Mutating an antibody against an S1 RNA-binding domain-containing protein

The target sequence, from an S1 RNA-binding domain-containing protein: MSLTNHQETTVTVTAVASVGSQVHADGTSGFIDQTKHPSWWSPDVPPPRVGDRLHAVVLDDSRTPPRLSALREDIEIARVLRSDG

The starting antibody Fv, made of VH and VL: VH: QVQLVQSGAEVKKPGASVKVSCKASGYTFTNYVMHWVRQAPGQGLEWVGWILPNFGYTFYAQKFRGRVTMTRDTSISTAYMELSRLRSDDTAVYYCARDGSITFDIYFDYWGRGTLVTVSS VL: QAVLTQPPSVSGAPGQRVTISCTGSSSNIGAGKPVHWYQQLPGTAPKLLIYGDNKRPSGVPDRFSGSKSGTSASLAITGLQAEDEADYYCQSPDKSLIGVVFGGGTQLTVL

A model of the two together, with the target as the first chain:
Amino acid sequence: MSLTNHQETTVTVTAVASVGSQVHADGTSGFIDQTKHPSWWSPDVPPPRVGDRLHAVVLDDSRTPPRLSALREDIEIARVLRSDG
Amino acid sequence: QVQLVQSGAEVKKPGASVKVSCKASGYTFTNYVMHWVRQAPGQGLEWVGWILPNFGYTFYAQKFRGRVTMTRDTSISTAYMELSRLRSDDTAVYYCARDGSITFDIYFDYWGRGTLVTVSS
Amino acid sequence: QAVLTQPPSVSGAPGQRVTISCTGSSSNIGAGKPVHWYQQLPGTAPKLLIYGDNKRPSGVPDRFSGSKSGTSASLAITGLQAEDEADYYCQSPDKSLIGVVFGGGTQLTVL
């Protein structure tokens, strides 16, 4: 199944680069920018490692792979957007 | 052995564009972020931006947005930086630098020798 | 203006210890971001000297060491040698700029 904007999903980290992580959900690849992971903003949160499972939301399904966020505020915005529709 | 081989020096007039290349060898090109850093004569280091070669995703320092484009050709393990609407204060050595981190840490473990770009009328 | 502040120059005699400071802000070093150091010999590209605050890459002698506290970091060089004469730069990610910031550089002279 494809990942679509505002969709929440659990992703598994498959690779980590300095600027973000490649993730996988339901047979589909995705990417989470480092600024879309809580560790960028909070020193208390460790950066992701390969194999970590993250709750995330799709921000931009027009990219290949799609871009997602693990930030609480982005997830909450997406919930509002889905409910207003 | 990791190597980053950059294209040769360029002389340009104000208003022109320049495209610098950086050919990588000795590692898997798509596994590491490539950064561009410049250094004006007698000055310090200034970060320009990065490209993630695997997906072609880029991020540019705000000073350069609208004037810089970073691309890559994964078939020849080569990164490119193009800077447009050149001004005399763009005169600098432009380095490509590999980001050595496989975590959310950004450090430059291998550098090209630099490409001097001179902008003069 | 460099985002990270370094002294413009330091000097020392052979065999002595010198330190180079790197002062940042709450958006970089003070936010817990790591600090990295580069050595640039005259006419050459920078070379990674210290990463992750205090780690040495292979081939860097243990007389080079790094530390970090609060909003500042320090590079220490013991047993100073003539070949250590170079420019030294600190570097860190910056939370607010969403990017990379460098110090202004420190010219080390070995007397």

Antibody residues carry a VH or VL label and are numbered sequentially along each chain, without an antibody numbering scheme. Unlabelled residues belong to the target. Every structure and every effect on binding described here was computed, and none was measured.

The site had three main parts. On one side, CDR-H2 covered target V19, F31 and P65, with Q22 and R67 nearby. In the middle, CDR-H3 placed VH F104 among V16, G20, Q34, H37, P47 and P48, while VH D99 hydrogen-bonded to S18. On the other side, CDR-L1 and CDR-L3 met T35 and a short helix bearing W40 and W41. The starting antibody served as the first running best.

The first design, VH I102N, was set against it, and its predicted binding was indistinguishable. The isoleucine in CDR-H3 only grazed V16, and so did the asparagine. With so little contact, the choice between a hydrophobic and a polar side chain seemed to matter little. The mutation was set aside.

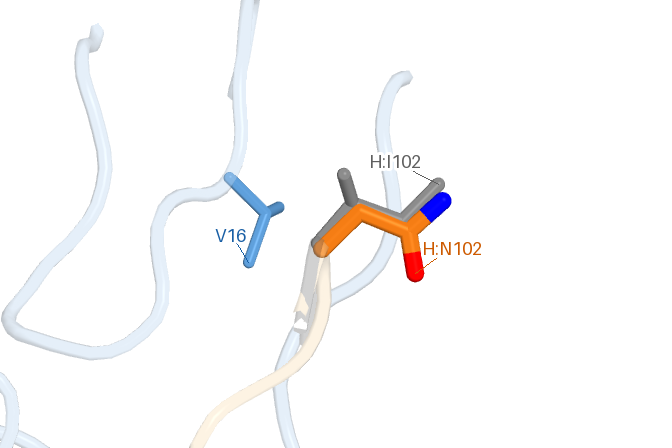
VH I102N beside target V16, with the old side chain in gray, the new one in orange and the target in blue. Only one of the repeated predictions is pictured each time, with dashes for its possible hydrogen bonds; the discussion ignores those that don't recur across predictions.

Next came VH F104Y: a gain in predicted affinity. The tyrosine kept all the phenylalanine's neighbors, added contact with S21, and formed hydrogen bonds to S21 and to the backbone of S21 and I32. Its hydroxyl probably satisfied polar groups that a bare ring could not. Although VL K33 stopped resting against W40, this design became the running best.

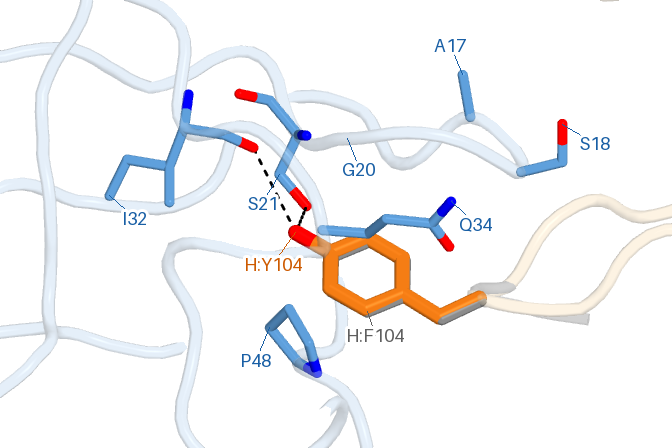
VH F104Y among target residues including G20, S21, I32 and Q34.

Judged against the running best, VL A31R, K95V and I98L together improved predicted binding. In CDR-L1, the arginine traded alanine's faint contact with P43 for a hydrogen bond to the W41 backbone. In CDR-L3, the valine kept a backbone hydrogen bond to W40 and lay against both tryptophans, while the leucine settled against T35 and W41. Better coverage of this aromatic patch may have outweighed the loss of VH Y104's bonds to the target backbone, though no single mutation could be credited. All three were carried forward.

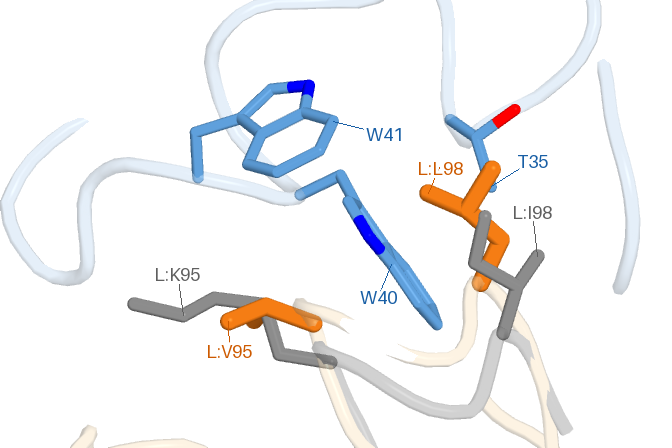
VL K95V and I98L with target T35, W40 and W41.

According to the structural model, combining VH W50L, VH T103V and VL V95F sharply decreased binding. Beforehand, VH W50 had covered V19, VH T103 had skimmed the surface around A17, and VL V95 had fitted against W40 and W41. The variant could not be placed reliably on the target, so there were no new contacts to explain the loss. It was discarded.

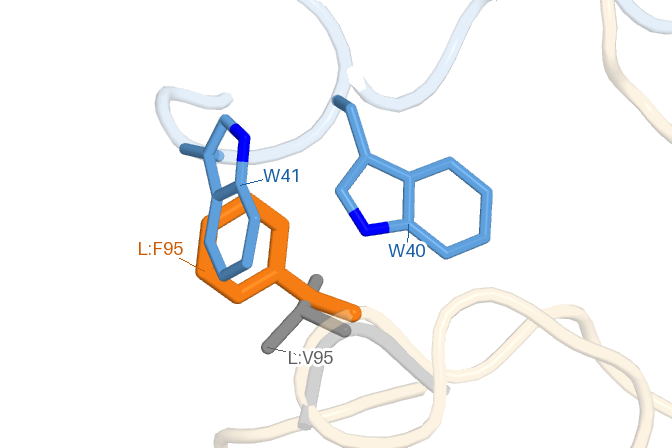
VL V95F near target W40 and W41, with the variant laid onto the earlier design's pose.

Our calculations indicated that VH L52M with VL G99K disfavored complex formation. The methionine kept contact with F31 and reached V19, and the lysine made a salt bridge with D33. Other contacts appeared too, but VL V95 lost its packing with W40, VL L98 with T35, and VH D99 with S18. Accommodating a long side chain in place of glycine may have disturbed CDR-L3. Neither mutation was kept.

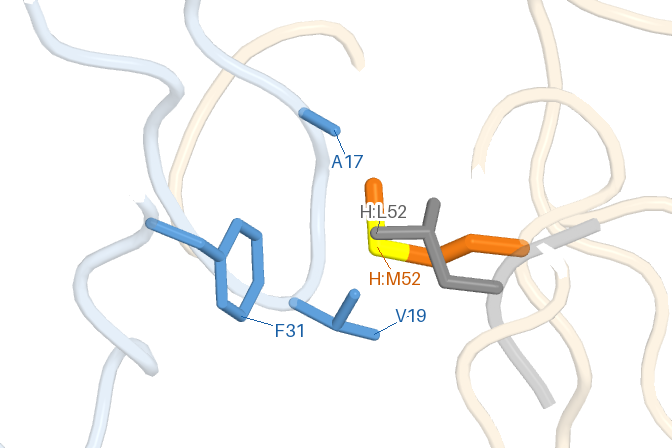
VH L52M with target A17, V19 and F31.

When VH F55D was set against the running best, its predicted binding was far inferior. The CDR-H2 phenylalanine had lain across Q22, F31 and P65. Aspartate retained only P65 of these and formed a salt bridge with R67, while neighboring VH Y57 lost F31 and its hydrogen bond to the P65 backbone. A charge pair was apparently poor compensation for a ring covering hydrophobic surface, and the phenylalanine stayed.

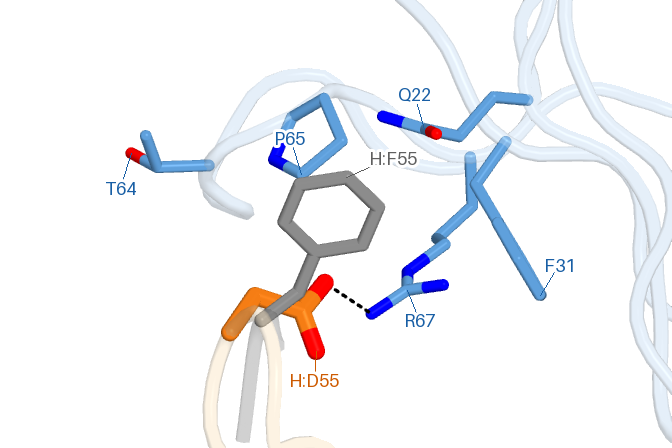
VH F55D with target Q22, F31, T64, P65 and R67.

The following design paired VH Y104L with VL K33M: a large loss in predicted affinity. Leucine removed the ring and hydroxyl from the middle of the site, and methionine replaced a lysine that had hydrogen-bonded to the W40 backbone. Either could have mattered, but the model found no dependable arrangement of the complex, and the pair was dropped.

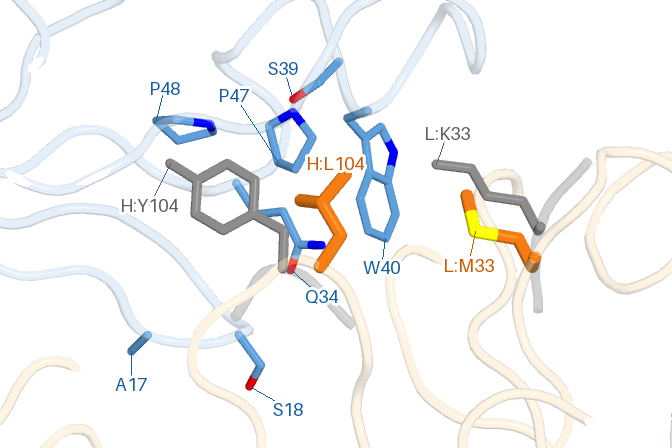
VH Y104L and VL K33M with target residues including Q34, W40, P47 and P48.

Compared with the running best, VH Y57W, VH Y104N and VL V95Y greatly diminished predicted binding. These mutations altered all three parts of the site at once, including the CDR-H2 tyrosine that had touched F31, R63, P65 and R67 and bonded to the backbone of T64 and P65. The resulting geometry was too uncertain to apportion blame, and none was retained.

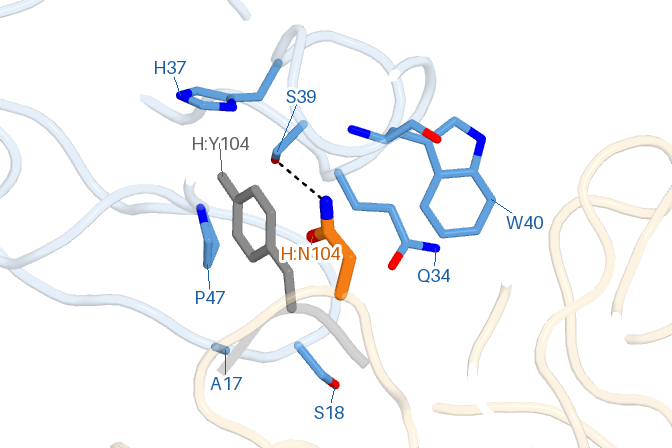
VH Y104N with target residues including S18, Q34, H37 and P47.

In the model, VH W50L with VL G99M strongly decreased binding. The leucine still reached V19, and the methionine merely brushed Q34, T35 and W40. The rest of CDR-H2 changed partners, however: VH L52 gained A17 and VH Y57 gained V19, while VH F55 lost Q22 and VH Y57 lost R63 and its bond to the P65 backbone. The bulky tryptophan may have helped position this loop, although it was never mutated alone. The running best stood.

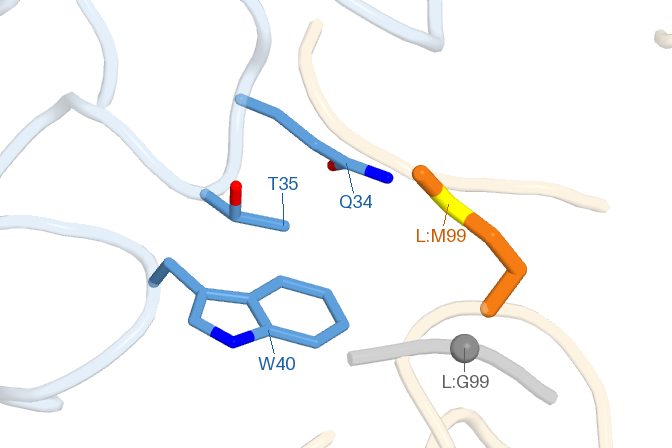
VL G99M with target Q34, T35 and W40.

The calculations indicated that VL R31Y, D94I and L98Q strongly disfavored the complex. The tyrosine preserved a hydrogen bond to the W41 backbone, and the isoleucine, like the aspartate before it, hardly met W40. The glutamine left T35 and W41 for D33 and Q34, bonding to Q34 and the V19 backbone. Meanwhile, CDR-H3 lost packing with V16, S18 and S21. The new polar contacts seemed to come at the expense of the existing fit, and the design was dropped.

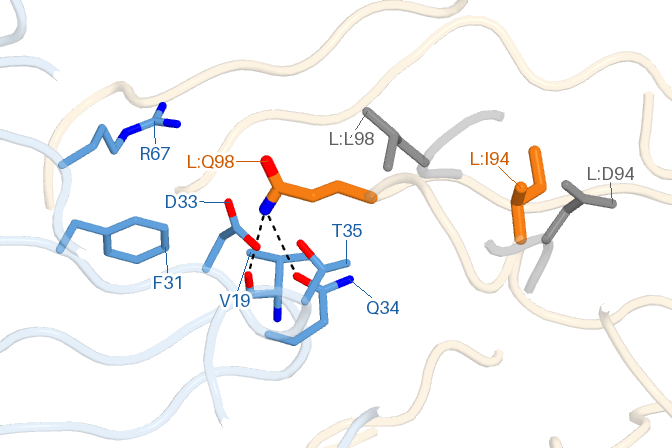
VL L98Q and D94I with target residues including V19, D33, Q34 and T35, with the old binder laid onto the new pose.

VH Y104S was then compared with the running best, and its modelled binding was inferior. Serine offered a hydroxyl too, but was too short to do more than skim the surface that tyrosine had covered, and the hydrogen bond to S21 disappeared. VH D99 also loosened against S18, while VL R31 gained P43. This single mutation suggested that the ring's bulk and reach mattered, and tyrosine stayed.

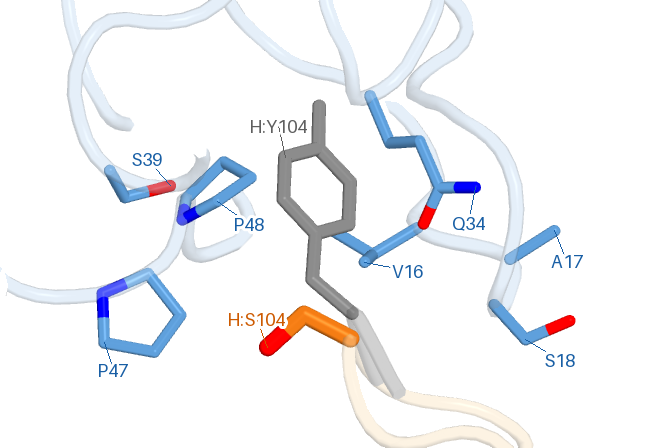
VH Y104S with target residues including V16, Q34, P47 and P48.

Then came VH Y104F with VH D105S: essentially no change in predicted affinity. Phenylalanine gave up S21 but kept the ring's other contacts, and serine lost the aspartate's marginal contact with S18 and Q34. Given tyrosine's earlier advantage, either the serine offset a loss or the hydroxyl mattered less in this background. The contacts did not settle which, and the running best was unchanged.

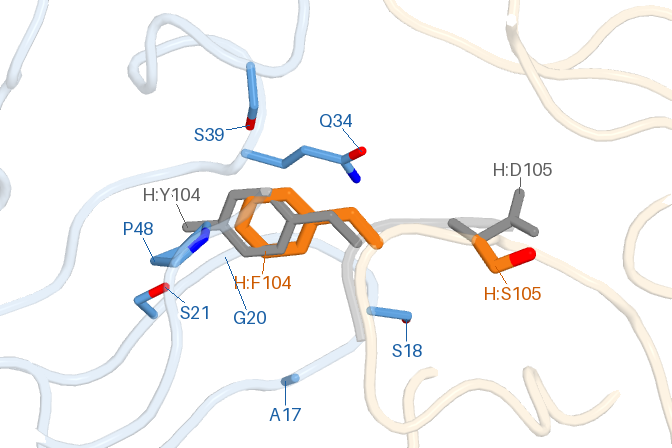
VH Y104F and D105S with target residues including S18, G20, S21 and Q34.

Judged against the running best, VH L52A diminished predicted binding. The leucine had leaned against F31, whereas alanine made only a glancing contact with V19. Nothing else changed appreciably, so lost hydrophobic contact between CDR-H2 and F31 was the likeliest cause. Leucine was retained.

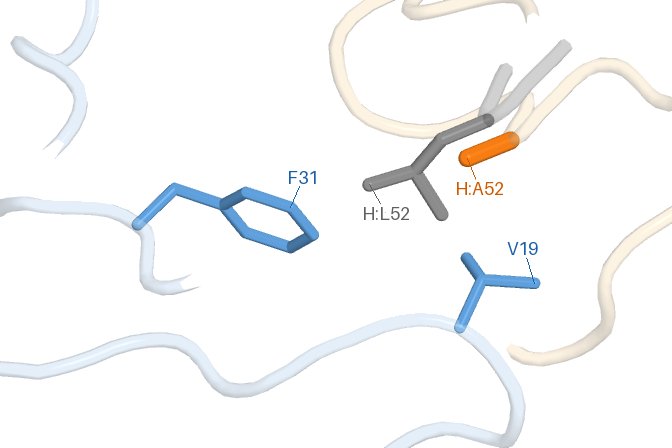
VH L52A with target V19 and F31.

According to the structural model, VH S101H decreased binding. The CDR-H3 serine had scarcely reached S18, while histidine sat against A17. The loop also gained packing with V16 and V19 and a backbone hydrogen bond to A17, but VH D99 lost its close fit with S18. These mostly added contacts did not readily explain the decline. The mutation was not kept.

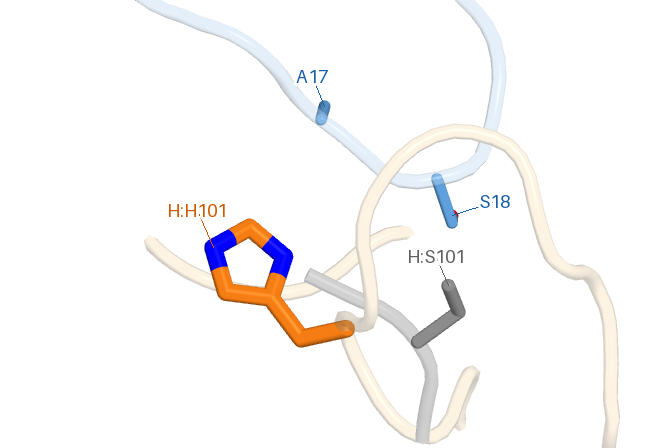
VH S101H with target A17 and S18.

Our calculations indicated that VH I102N with VL P93K favored complex formation. The asparagine again only grazed V16. The CDR-L3 lysine preserved proline's contact with W40 and added a hydrogen bond to Q34, a job suited to its long hydrocarbon stem and polar tip. VH Y104 also regained its bond to the S21 backbone. Since VH I102N had been neutral alone, albeit in the starting antibody, the lysine was the likelier contributor. Both entered the running best.

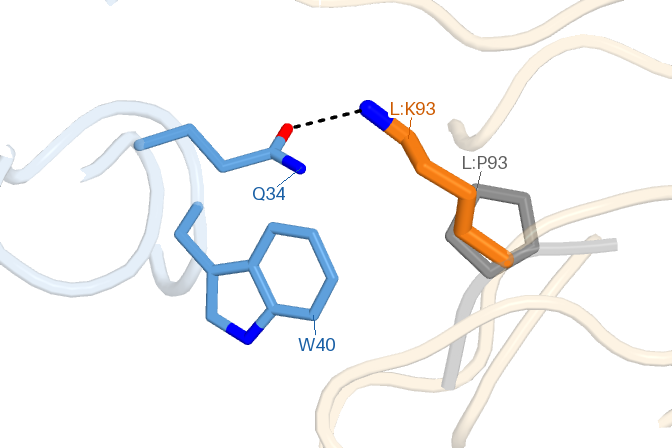
VL P93K with target Q34 and W40.

A design with VH T103N, VL R31Y and VL K33V was set against this running best, and its predicted binding was far inferior. The asparagine remained peripheral. The tyrosine touched P43 and bonded to the backbone of W40, W41 and S42, but the valine lost lysine's hydrogen bond to the W40 backbone and had no steady partner. CDR-H3 also loosened around S18 and S21. Those losses may have outweighed the gains, and the design was discarded.

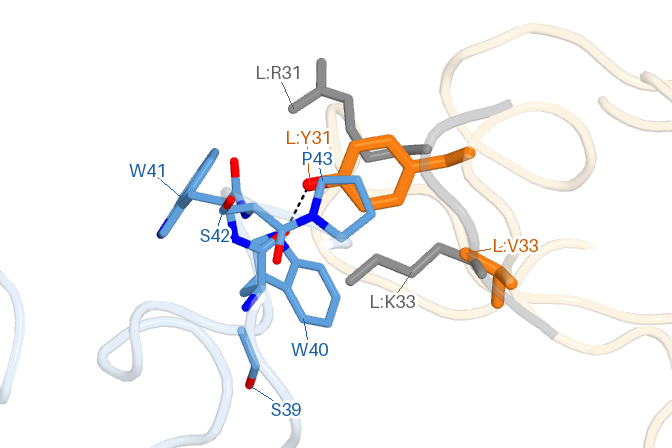
VL R31Y and K33V along target residues S39 to P43.

Another design combined VH F55D, D99E and T103P: a large drop in predicted affinity. It removed the ring over F31, lengthened the side chain bonded to S18, and put a rigid proline into CDR-H3. No trustworthy placement emerged. VH F55D had been very costly alone, so little could be concluded about its companions, and none was carried forward.

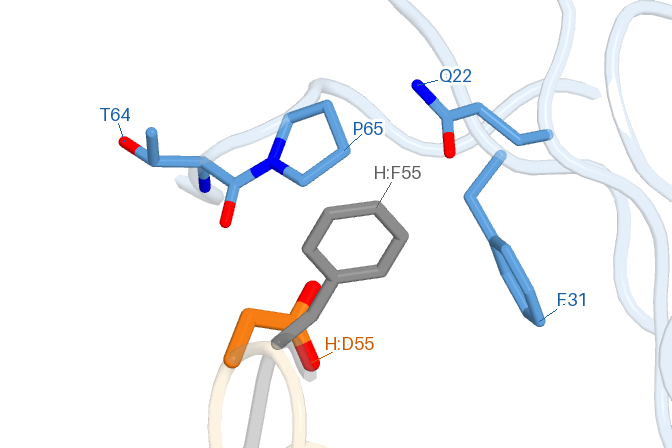
VH F55D near target Q22, F31, T64 and P65, with the variant laid onto the earlier design's pose.

Relative to the running best, VH I106V, VL V95I and VL L98Y left predicted binding about the same. The valine withdrew from an already faint contact with S18, V19 and Q34. The isoleucine still covered both tryptophans, though without the backbone hydrogen bond, and the tyrosine kept T35 and W41 but not W40. CDR-H3 lost some packing with S18 and S21. Preserving most of the hydrophobic coverage was perhaps enough, but the running best remained in place.

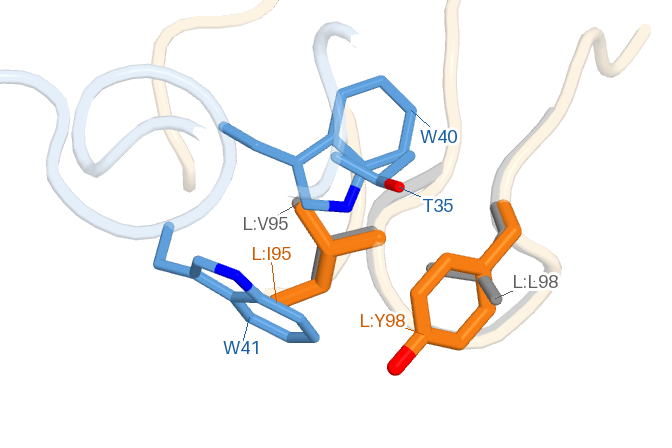
VL L98Y and V95I with target T35, W40 and W41.

The best design overall carried VH I102N and F104Y together with VL A31R, P93K, K95V and I98L. It was predicted to bind far better than the starting antibody, and its interface was modelled with confidence.

Its sequence: VH: QVQLVQSGAEVKKPGASVKVSCKASGYTFTNYVMHWVRQAPGQGLEWVGWILPNFGYTFYAQKFRGRVTMTRDTSISTAYMELSRLRSDDTAVYYCARDGSNTYDIYFDYWGRGTLVTVSS VL: QAVLTQPPSVSGAPGQRVTISCTGSSSNIGRGKPVHWYQQLPGTAPKLLIYGDNKRPSGVPDRFSGSKSGTSASLAITGLQAEDEADYYCQSKDVSLLGVVFGGGTQLTVL

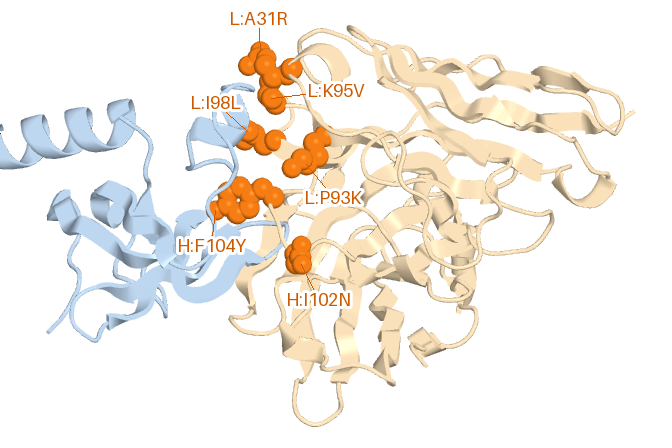
The final complex, with the target in pale blue, the antibody in pale orange and side chains that differ from the start as orange spheres.

In the middle of the site, the predictions favored an aromatic ring at VH 104. Tyrosine added hydrogen bonds around S21 and I32, although a design with phenylalanine and VH D105S did about as well. Over V19, F31 and P65, they favored substantial hydrophobic side chains. Single mutations supported VH L52 and F55, while the case for VH W50 and Y57 rested on contacts and combined mutations. VH D99 supplied a polar partner for S18, and peripheral VH 102 accepted either isoleucine or asparagine.

Around T35, W40 and W41, the favored designs had valine or isoleucine at VL 95 and leucine or tyrosine at VL 98. Long hydrogen-bond donors bordered this patch, with VL R31 and K33 reaching the tryptophans' backbone and VL K93 reaching Q34. These preferences all came from mutations made in groups.

The predictions argued against shrinking VH 52 or VH 104, putting aspartate at VH 55, or putting histidine at VH 101. More tentatively, they disfavored aromatic residues at VL 95 and long side chains in place of VL G99. Above all, they favored adding polar contacts while preserving the hydrophobic fit, since designs that traded that fit for a salt bridge fared worse.